Designing a minibinder against an actinomycete phosphatase domain

The target was a phosphotyrosine protein phosphatase I domain-containing protein from Actinomycetes, and the binder was a helical protein of 79 residues.

Target sequence: MLDILYISGTNMGMSRMAEGLTRQASPDVAVLSAGVNVDPGARGVDEDARVACAELGARCDGDPVQLTPSLADKAKVIVVLGDVDISEHVAPELTVVRWDIPDPADHGLGGVDRYRTVRESLRDRIRMLLDELGIGFNS

Starting binder: PTVLERLLKGMAALVTDPKNKAEVDKLSDRVRNSIAAKDYDRATLALARIPKIIDAEGKTLDPETERDRRAVLVTLNNQ

Predicted complex (target, then binder):
């Protein structure tokens, strides 16, 4: 019973940011995020990602969640961030889109500046997604 | 494309409320135009909205239309 499920590798960075930014843009949306390969002992989120979201008042917190078939089946739309293999958990006939969000770490940018760039790319894609789904902003 | 058109026709036939008919027609055109533009993500998202409108009218896809929907989604996901 989710409108949107964001998926990444570890659920400590981009997917957690996407969840928080989506919730900020549309507070009534049912949104979660998960990772395909969550370390069982992992806690929290990347601090620089959290700070980048907090600068805009978006909450980027919580512990990583392991993707399961049961979770994927609850989502009306699944958004995959990056080149991760979801085939063990996501049935092939589910509604899936893939976002290629540029990561400036690939060109040596780190820290909060890296995540500020990721944040702005995510915000652009989230606005487009909500518009395409007919989900209101600020509703 | 033939499976897609059969799917879109089958889903549109289930909707009776005039406001919903207009919305389904708009979404169907968006699916077609997005596929023609090779914007498969946009096609997938537009397609996902149509069953919700049908469900809101208390209707359910027949087994043949559901098979077509799943086949189209598998095809879009492989693009």
């Amino acid at each position: 019973m989710l409108d949107i499920l964001y998926i990444s590798g570890t659920n400590m960075g981009m997917s957690r940011m996407a969840e928080g930014l989506t919730r900020q843009a549309s507070p009534d949306v049912a949104v979660l995020s998960a990772g395909v390969n969550v370390d069982p002992g992992a806690r929290g989120v990347d601090e620089d990602a959290r700070v980048a979201c907090a600068e805009l008042g978006a909450r980027c917190d919580g512990d990583p969640v392991q993707l399961t078939p049961s979770l994927a089946d609850k989502a009306k739309v699944i958004v995959v961030l990056g080149d991760v293999d979801i085939s063990e958990h996501v049935a092939p006939e589910l509604t899936v889109v893939r976002w290629d969000i540029p990561d400036p770490a690939d060109h040596g940018l780190g820290g909060v500046d890296r995540y500020r760039t990721v944040r702005e790319s995510l915000r652009d894609r989230i606005r487009m997604l909500l518009d395409e789904l007919g989900i209101g902003f600020n509703s | 494309p033939t499976v897609l058109e059969r799917l879109l026709k089958g889903m549109a036939a289930l909707v009776t409320d005039p406001k919903n008919k207009a919305e389904v027609d708009k979404l169907s055109d968006r699916v077609r135009n997005s596929i023609a533009a090779k914007d498969y993500d946009r096609a997938t998202l537009a397609l996902a909205r149509i069953p919700k409108i049908i469900d809101a009218e208390g209707k359910t896809l027949d087994p043949e239309t559901e098979r077509d929907r799943r086949a189209v989604l598998v095809t879009l996901n492989n693009q």

The site on the target comprised strand residues Val77 and Val96 to Trp99, the loop from Pro92 to Thr95, and a helix bearing Leu129, Glu132 and Leu133, with Asp3, Lys76, Gly134 and Ile135 in nearby loops. The binder faced it with helix 3 (including positions 41 to 52) and helix 4 (68 to 77). All structures and binding outcomes here were computed rather than measured. Each variant was made from the current lead, initially the starting binder, and compared with it.

Arg42→Tyr presumably made the binder inferior to the current lead. This helix 3 arginine had formed a salt bridge with the target's Glu132, whereas tyrosine only rested against it. Losing the charge pairing was the likely cost, and Arg42 stayed.

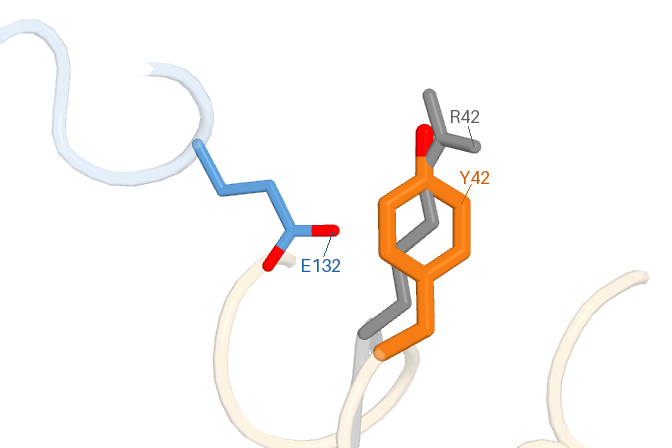
Arg42→Tyr beside Glu132, with the old side chain gray, the new one orange and target residues blue. These views use one predicted model apiece and draw its polar contacts as dashes; a bond that most other predictions lack is treated as absent in the text.

Between the current lead and the Asp41→Asn variant, the predicted better binder was the variant, by far. Both side chains lay against the target's Val97, but asparagine added a hydrogen bond to the backbone of Arg98. Its neutral amide can donate a hydrogen bond, which a carboxylate cannot, and this probably suited the strand. The variant became the lead.

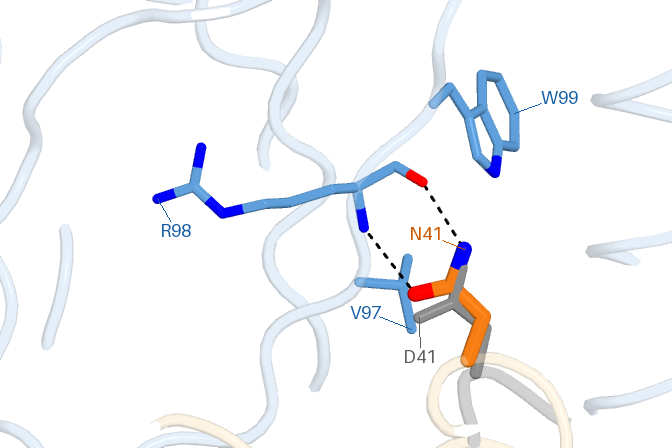
Asp41→Asn with target residues Val97, Arg98 and Trp99.

With Arg49→His, predicted binding rose sharply. Arginine, on helix 3, had packed against the target's Leu133. Histidine kept that contact and hydrogen-bonded to the backbone of Glu132, suggesting that a compact polar ring fitted the end of the target helix well. His49 was carried forward.

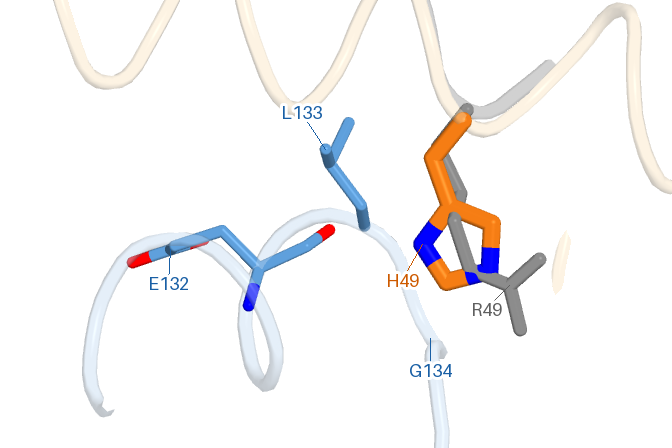
Arg49→His with target residues Glu132, Leu133 and Gly134.

The Lys52→Leu variant was predicted to bind about as well as the current lead. Leucine replaced a positive charge near the target's Lys76 with nonpolar packing against it. Any repulsion relieved was apparently minor, and the lead was unchanged.

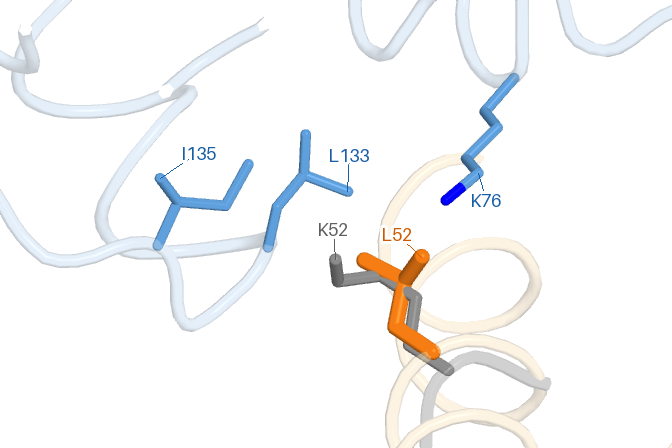
Lys52→Leu with target residues Lys76, Leu133 and Ile135.

The Asn41→Gln/Lys52→Glu/Leu73→Ile variant was dropped, with weaker predicted binding. Gln41 kept the hydrogen bond to the target's Arg98 backbone, Glu52 formed a salt bridge with Lys76, and Ile73 touched Leu94 as well as Glu93. These seemingly favorable contacts did not explain the loss, and no single substitution could be blamed.

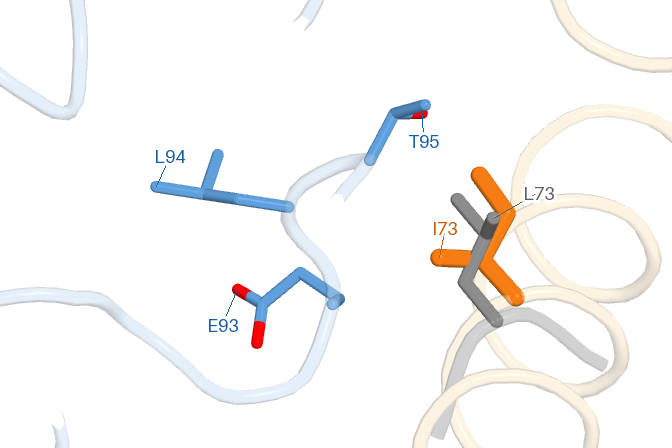
Leu73→Ile with target residues Glu93, Leu94 and Thr95.

Arg30→His/Asn41→Leu/Ala48→Tyr presumably left the binder far inferior to the current lead. No reliable bound arrangement emerged. The changes removed the helix 2 arginine that paired with the target's Glu132, took away the amide that bonded to Arg98, and put a large ring where alanine had only grazed Val77, Thr95 and Leu133. Any of them could have been responsible.

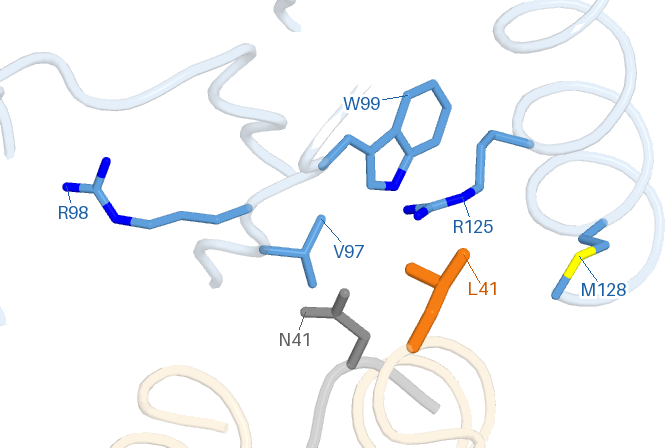
Asn41→Leu with target residues Val97, Arg98, Trp99, Arg125 and Met128.

Set against the Asn77→Leu variant, the current lead was predicted to be much the better binder. Asparagine had hydrogen-bonded to the backbone of the target's Pro92 and Leu94, which a leucine side chain cannot do. The modelled binder shifted to a different pose, with Leu77 against the target's Leu2, Leu71 and Lys74. The amide therefore seemed to anchor helix 4.

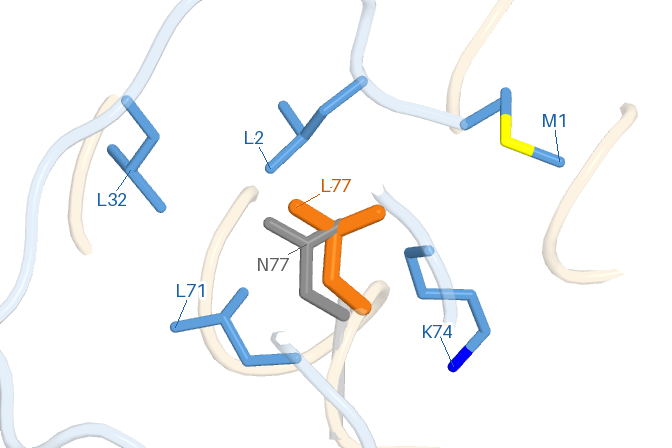
Asn77→Leu, with the old binder laid onto the new pose, near target residues Met1, Leu2, Leu32, Leu71 and Lys74.

With Asn41→Trp, predicted binding fell steeply. The small amide had fitted against the target's Val97 and Arg98, and with tryptophan the complex could not be modelled confidently. The bulky indole probably could not reproduce that fit, so Asn41 remained.

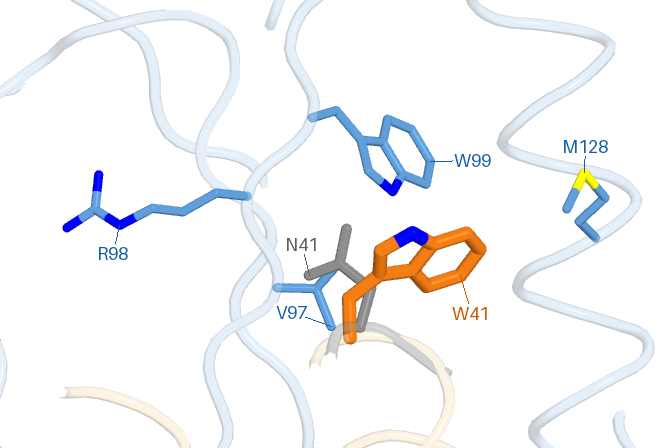
Asn41→Trp with target residues Val97, Arg98, Trp99 and Met128.

The Asp29→Thr/His49→Arg/Val74→Arg variant was expected to bind much worse. Position 29 made no steady target contact in either form, and Arg74 lay against the target's Pro92 and Glu93 as valine had. Arg49 kept the hydrogen bond to the Glu132 backbone but lost the packing on Leu133. The reversal at 49 was a plausible cause, given histidine's earlier advantage, although it was not isolated here.

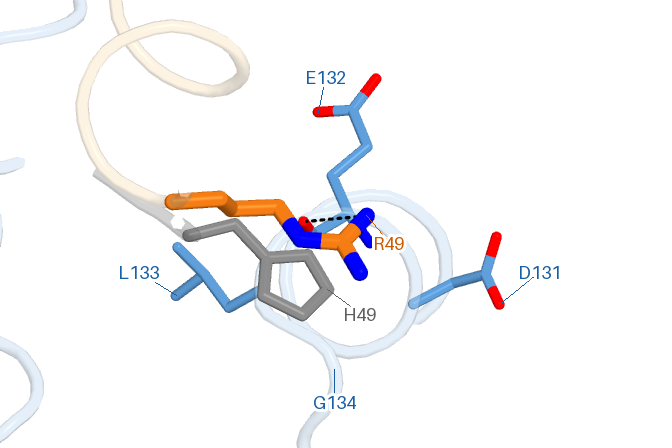
His49→Arg with target residues Asp131, Glu132, Leu133 and Gly134.

The Lys52→Arg/Asp68→Tyr/Arg70→Lys variant was kept, with stronger predicted binding. Arg52 still lay near the target's Lys76, but it also formed a salt bridge with Asp3 and packed against Ile135, while the binder's His49 gained contact with Gly134. Tyr68, like the aspartate, had no steady partner, and Lys70 touched Glu93 as arginine had. Arg52 offered the most visible explanation, but the credit belonged to the set, and all three entered the lead.

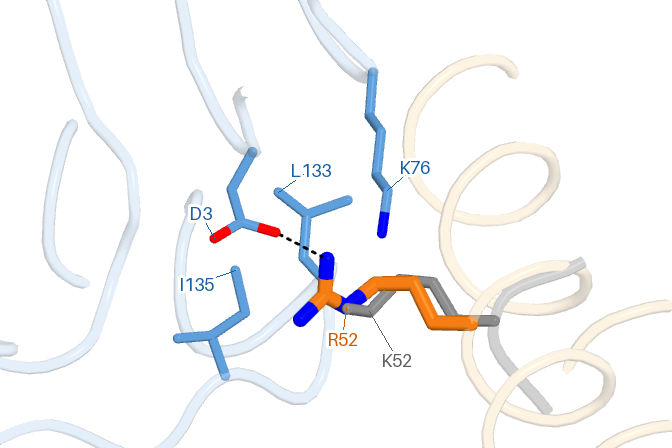
Lys52→Arg with target residues Asp3, Lys76, Leu133 and Ile135.

Leu73→Phe presumably made the binder far inferior to the current lead. Leucine, on helix 4, had rested on the target's Glu93, and the variant found no dependable placement. A rigid aromatic ring may have been too large beside this loop.

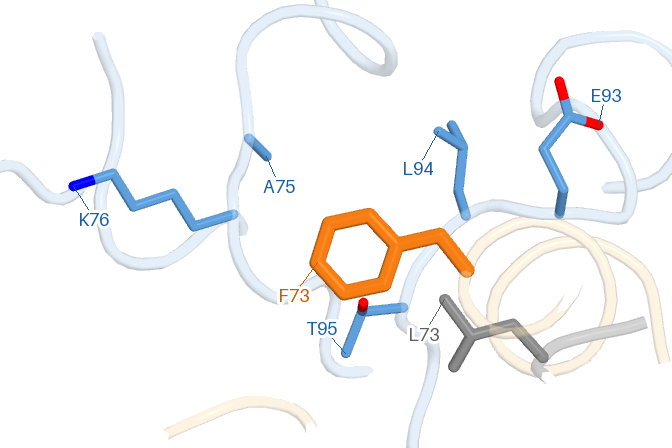
Leu73→Phe, laid onto the earlier design's pose, with target residues Ala75, Lys76, Glu93, Leu94 and Thr95.

Of the current lead and the His49→Val variant, the lead was the better predicted binder. Valine still touched the target's Leu133, but gave up the hydrogen bond to the Glu132 backbone and the packing on Glu132 and Gly134. The binder's Leu45 also lost contact with Leu133. A small nonpolar group evidently replaced only part of what histidine did.

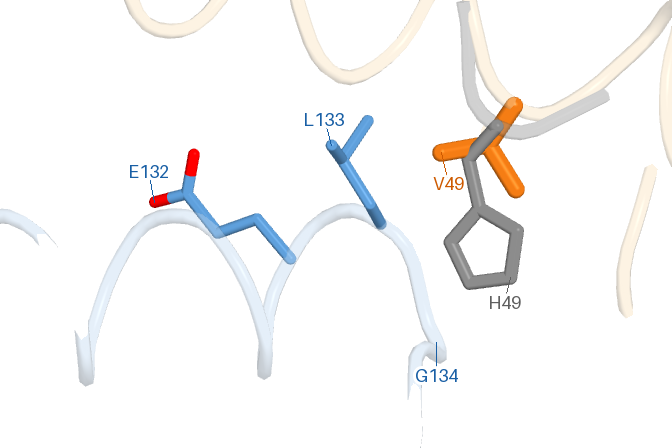
His49→Val with target residues Glu132, Leu133 and Gly134.

With Asn41→Glu/Ala48→Val/His49→Arg, predicted binding decreased greatly. Glu41 exchanged the hydrogen bond to the target's Arg98 backbone for one to Trp99 and a salt bridge with Arg125. Val48 packed against Val77 and Thr95. Arg49 kept the Glu132 backbone bond and the Leu133 contact but missed Gly134, and the binder's Arg52 lost Ile135. The new contacts apparently did not make up for the old, though the individual effects could not be separated.

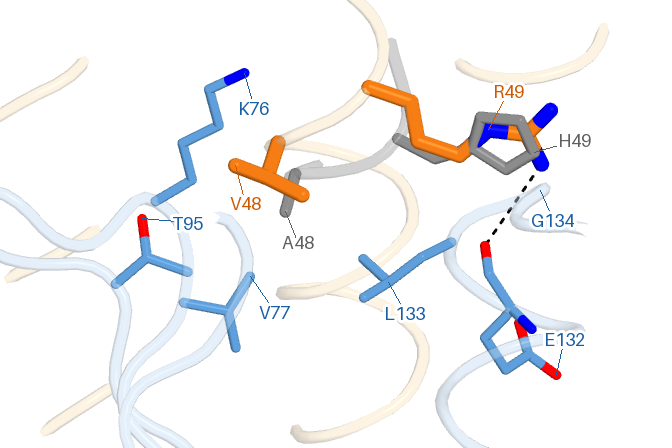
His49→Arg and Ala48→Val with target residues Lys76, Val77, Thr95, Glu132, Leu133 and Gly134.

The Arg52→Phe variant was expected to bind far worse. Phenylalanine could not keep the salt bridge to the target's Asp3, and no convincing complex was obtained. Since uncharged leucine had earlier matched lysine here, the ring's shape may have mattered along with the lost charge.

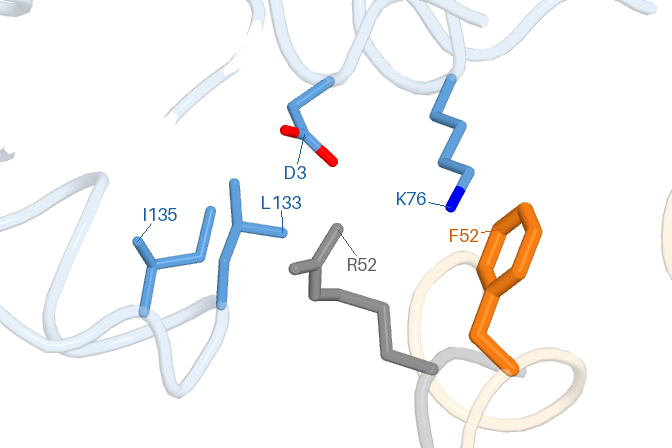
Arg52→Phe, laid onto the earlier design's pose, with target residues Asp3, Lys76, Leu133 and Ile135.

The Leu73→Ala variant brought no clear gain or loss in predicted binding. Alanine still touched the target's Glu93, and the binder's Arg69 gained a hydrogen bond to that residue's backbone. Leucine's extra bulk seemed dispensable, but the lead stayed as it was.

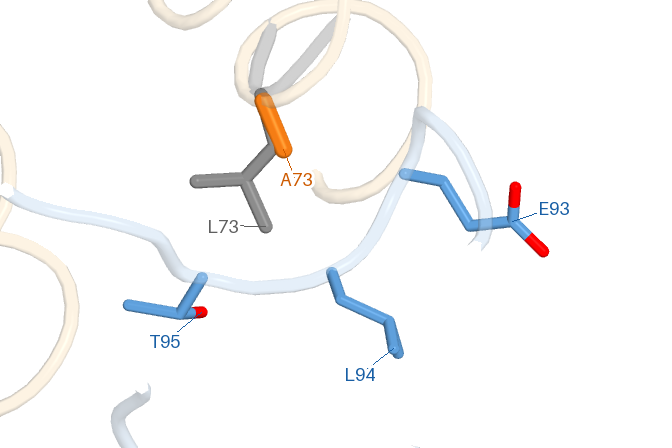
Leu73→Ala with target residues Glu93, Leu94 and Thr95.

Leu73→Asn presumably left the binder on par with the current lead. Asparagine kept the contact with the target's Glu93, touched Leu94, and hydrogen-bonded to Thr95 and the Glu93 backbone. These bonds may only have repaid the cost of stripping water from the amide, and Leu73 was retained.

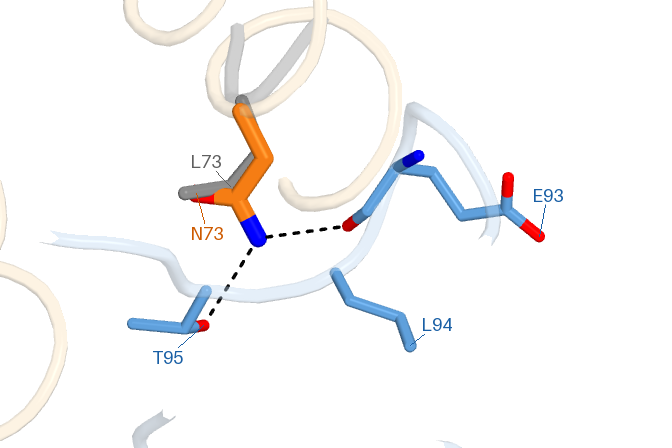
Leu73→Asn with target residues Glu93, Leu94 and Thr95.

Between the current lead and the Asn41→Ala/Arg69→His/Lys70→Leu variant, the predictions strongly favored the lead. The variant's position on the target was uncertain. Alanine removed the amide that bonded to the target's Arg98, Arg69 had only brushed Thr95, and Lys70 had lain against Glu93. Losing Asn41 was a reasonable suspect, but the helix 4 changes could also have contributed.

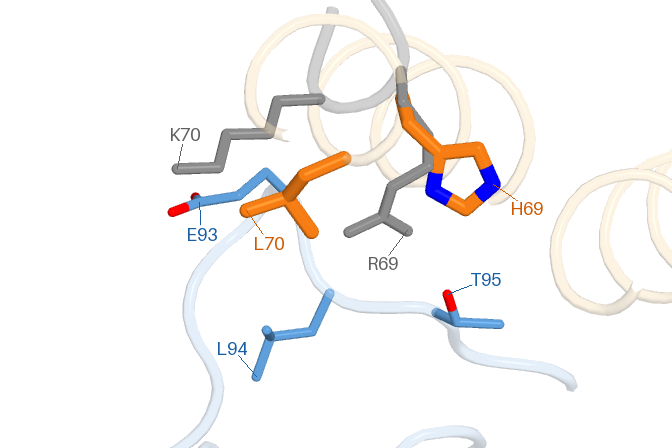
Lys70→Leu and Arg69→His, laid onto the earlier design's pose, with target residues Glu93, Leu94 and Thr95.

The best design overall therefore carried Asp41→Asn/Arg49→His/Lys52→Arg/Asp68→Tyr/Arg70→Lys. It was predicted to bind far better than the starting binder, with a confidently modelled interface.

Final binder: PTVLERLLKGMAALVTDPKNKAEVDKLSDRVRNSIAAKDYNRATLALAHIPRIIDAEGKTLDPETERYRKAVLVTLNNQ

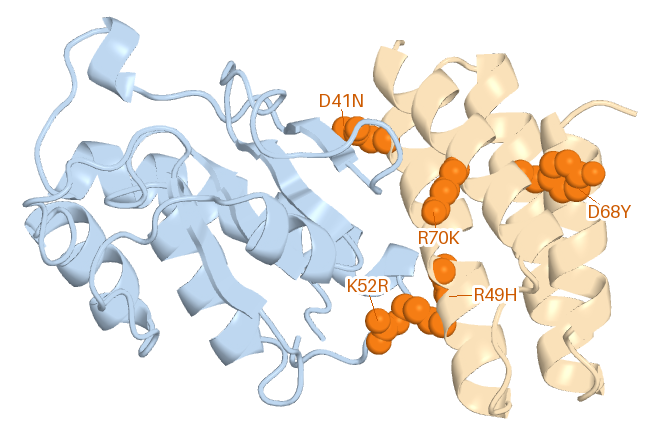
The whole final complex, with the target pale blue, the binder pale orange and side chains that differ from the start as orange spheres.

Taken together, the predictions favored compact polar side chains that reached the target's backbone: Asn41 at Arg98, His49 at Glu132, and Asn77 at Pro92 and Leu94. Nonpolar packing accompanied these anchors, with the binder's Thr44 on Val97, Leu45 on Val97, Leu129 and Leu133, and Val74 on Pro92, although none of these was varied alone. Arginine was preferred over tyrosine at 42, near the target's Glu132, and over phenylalanine at 52, where it reached Asp3 and Ile135. Position 73 accepted leucine, alanine or asparagine about equally.

The predictions argued against large aromatic residues at binder positions 41, 52 and 73, an acidic residue at 41, a return to arginine at 49, and nonpolar replacements for the polar anchors. They favored preserving the fit of those anchors over adding salt bridges or hydrogen bonds elsewhere, which did not reliably improve modelled binding.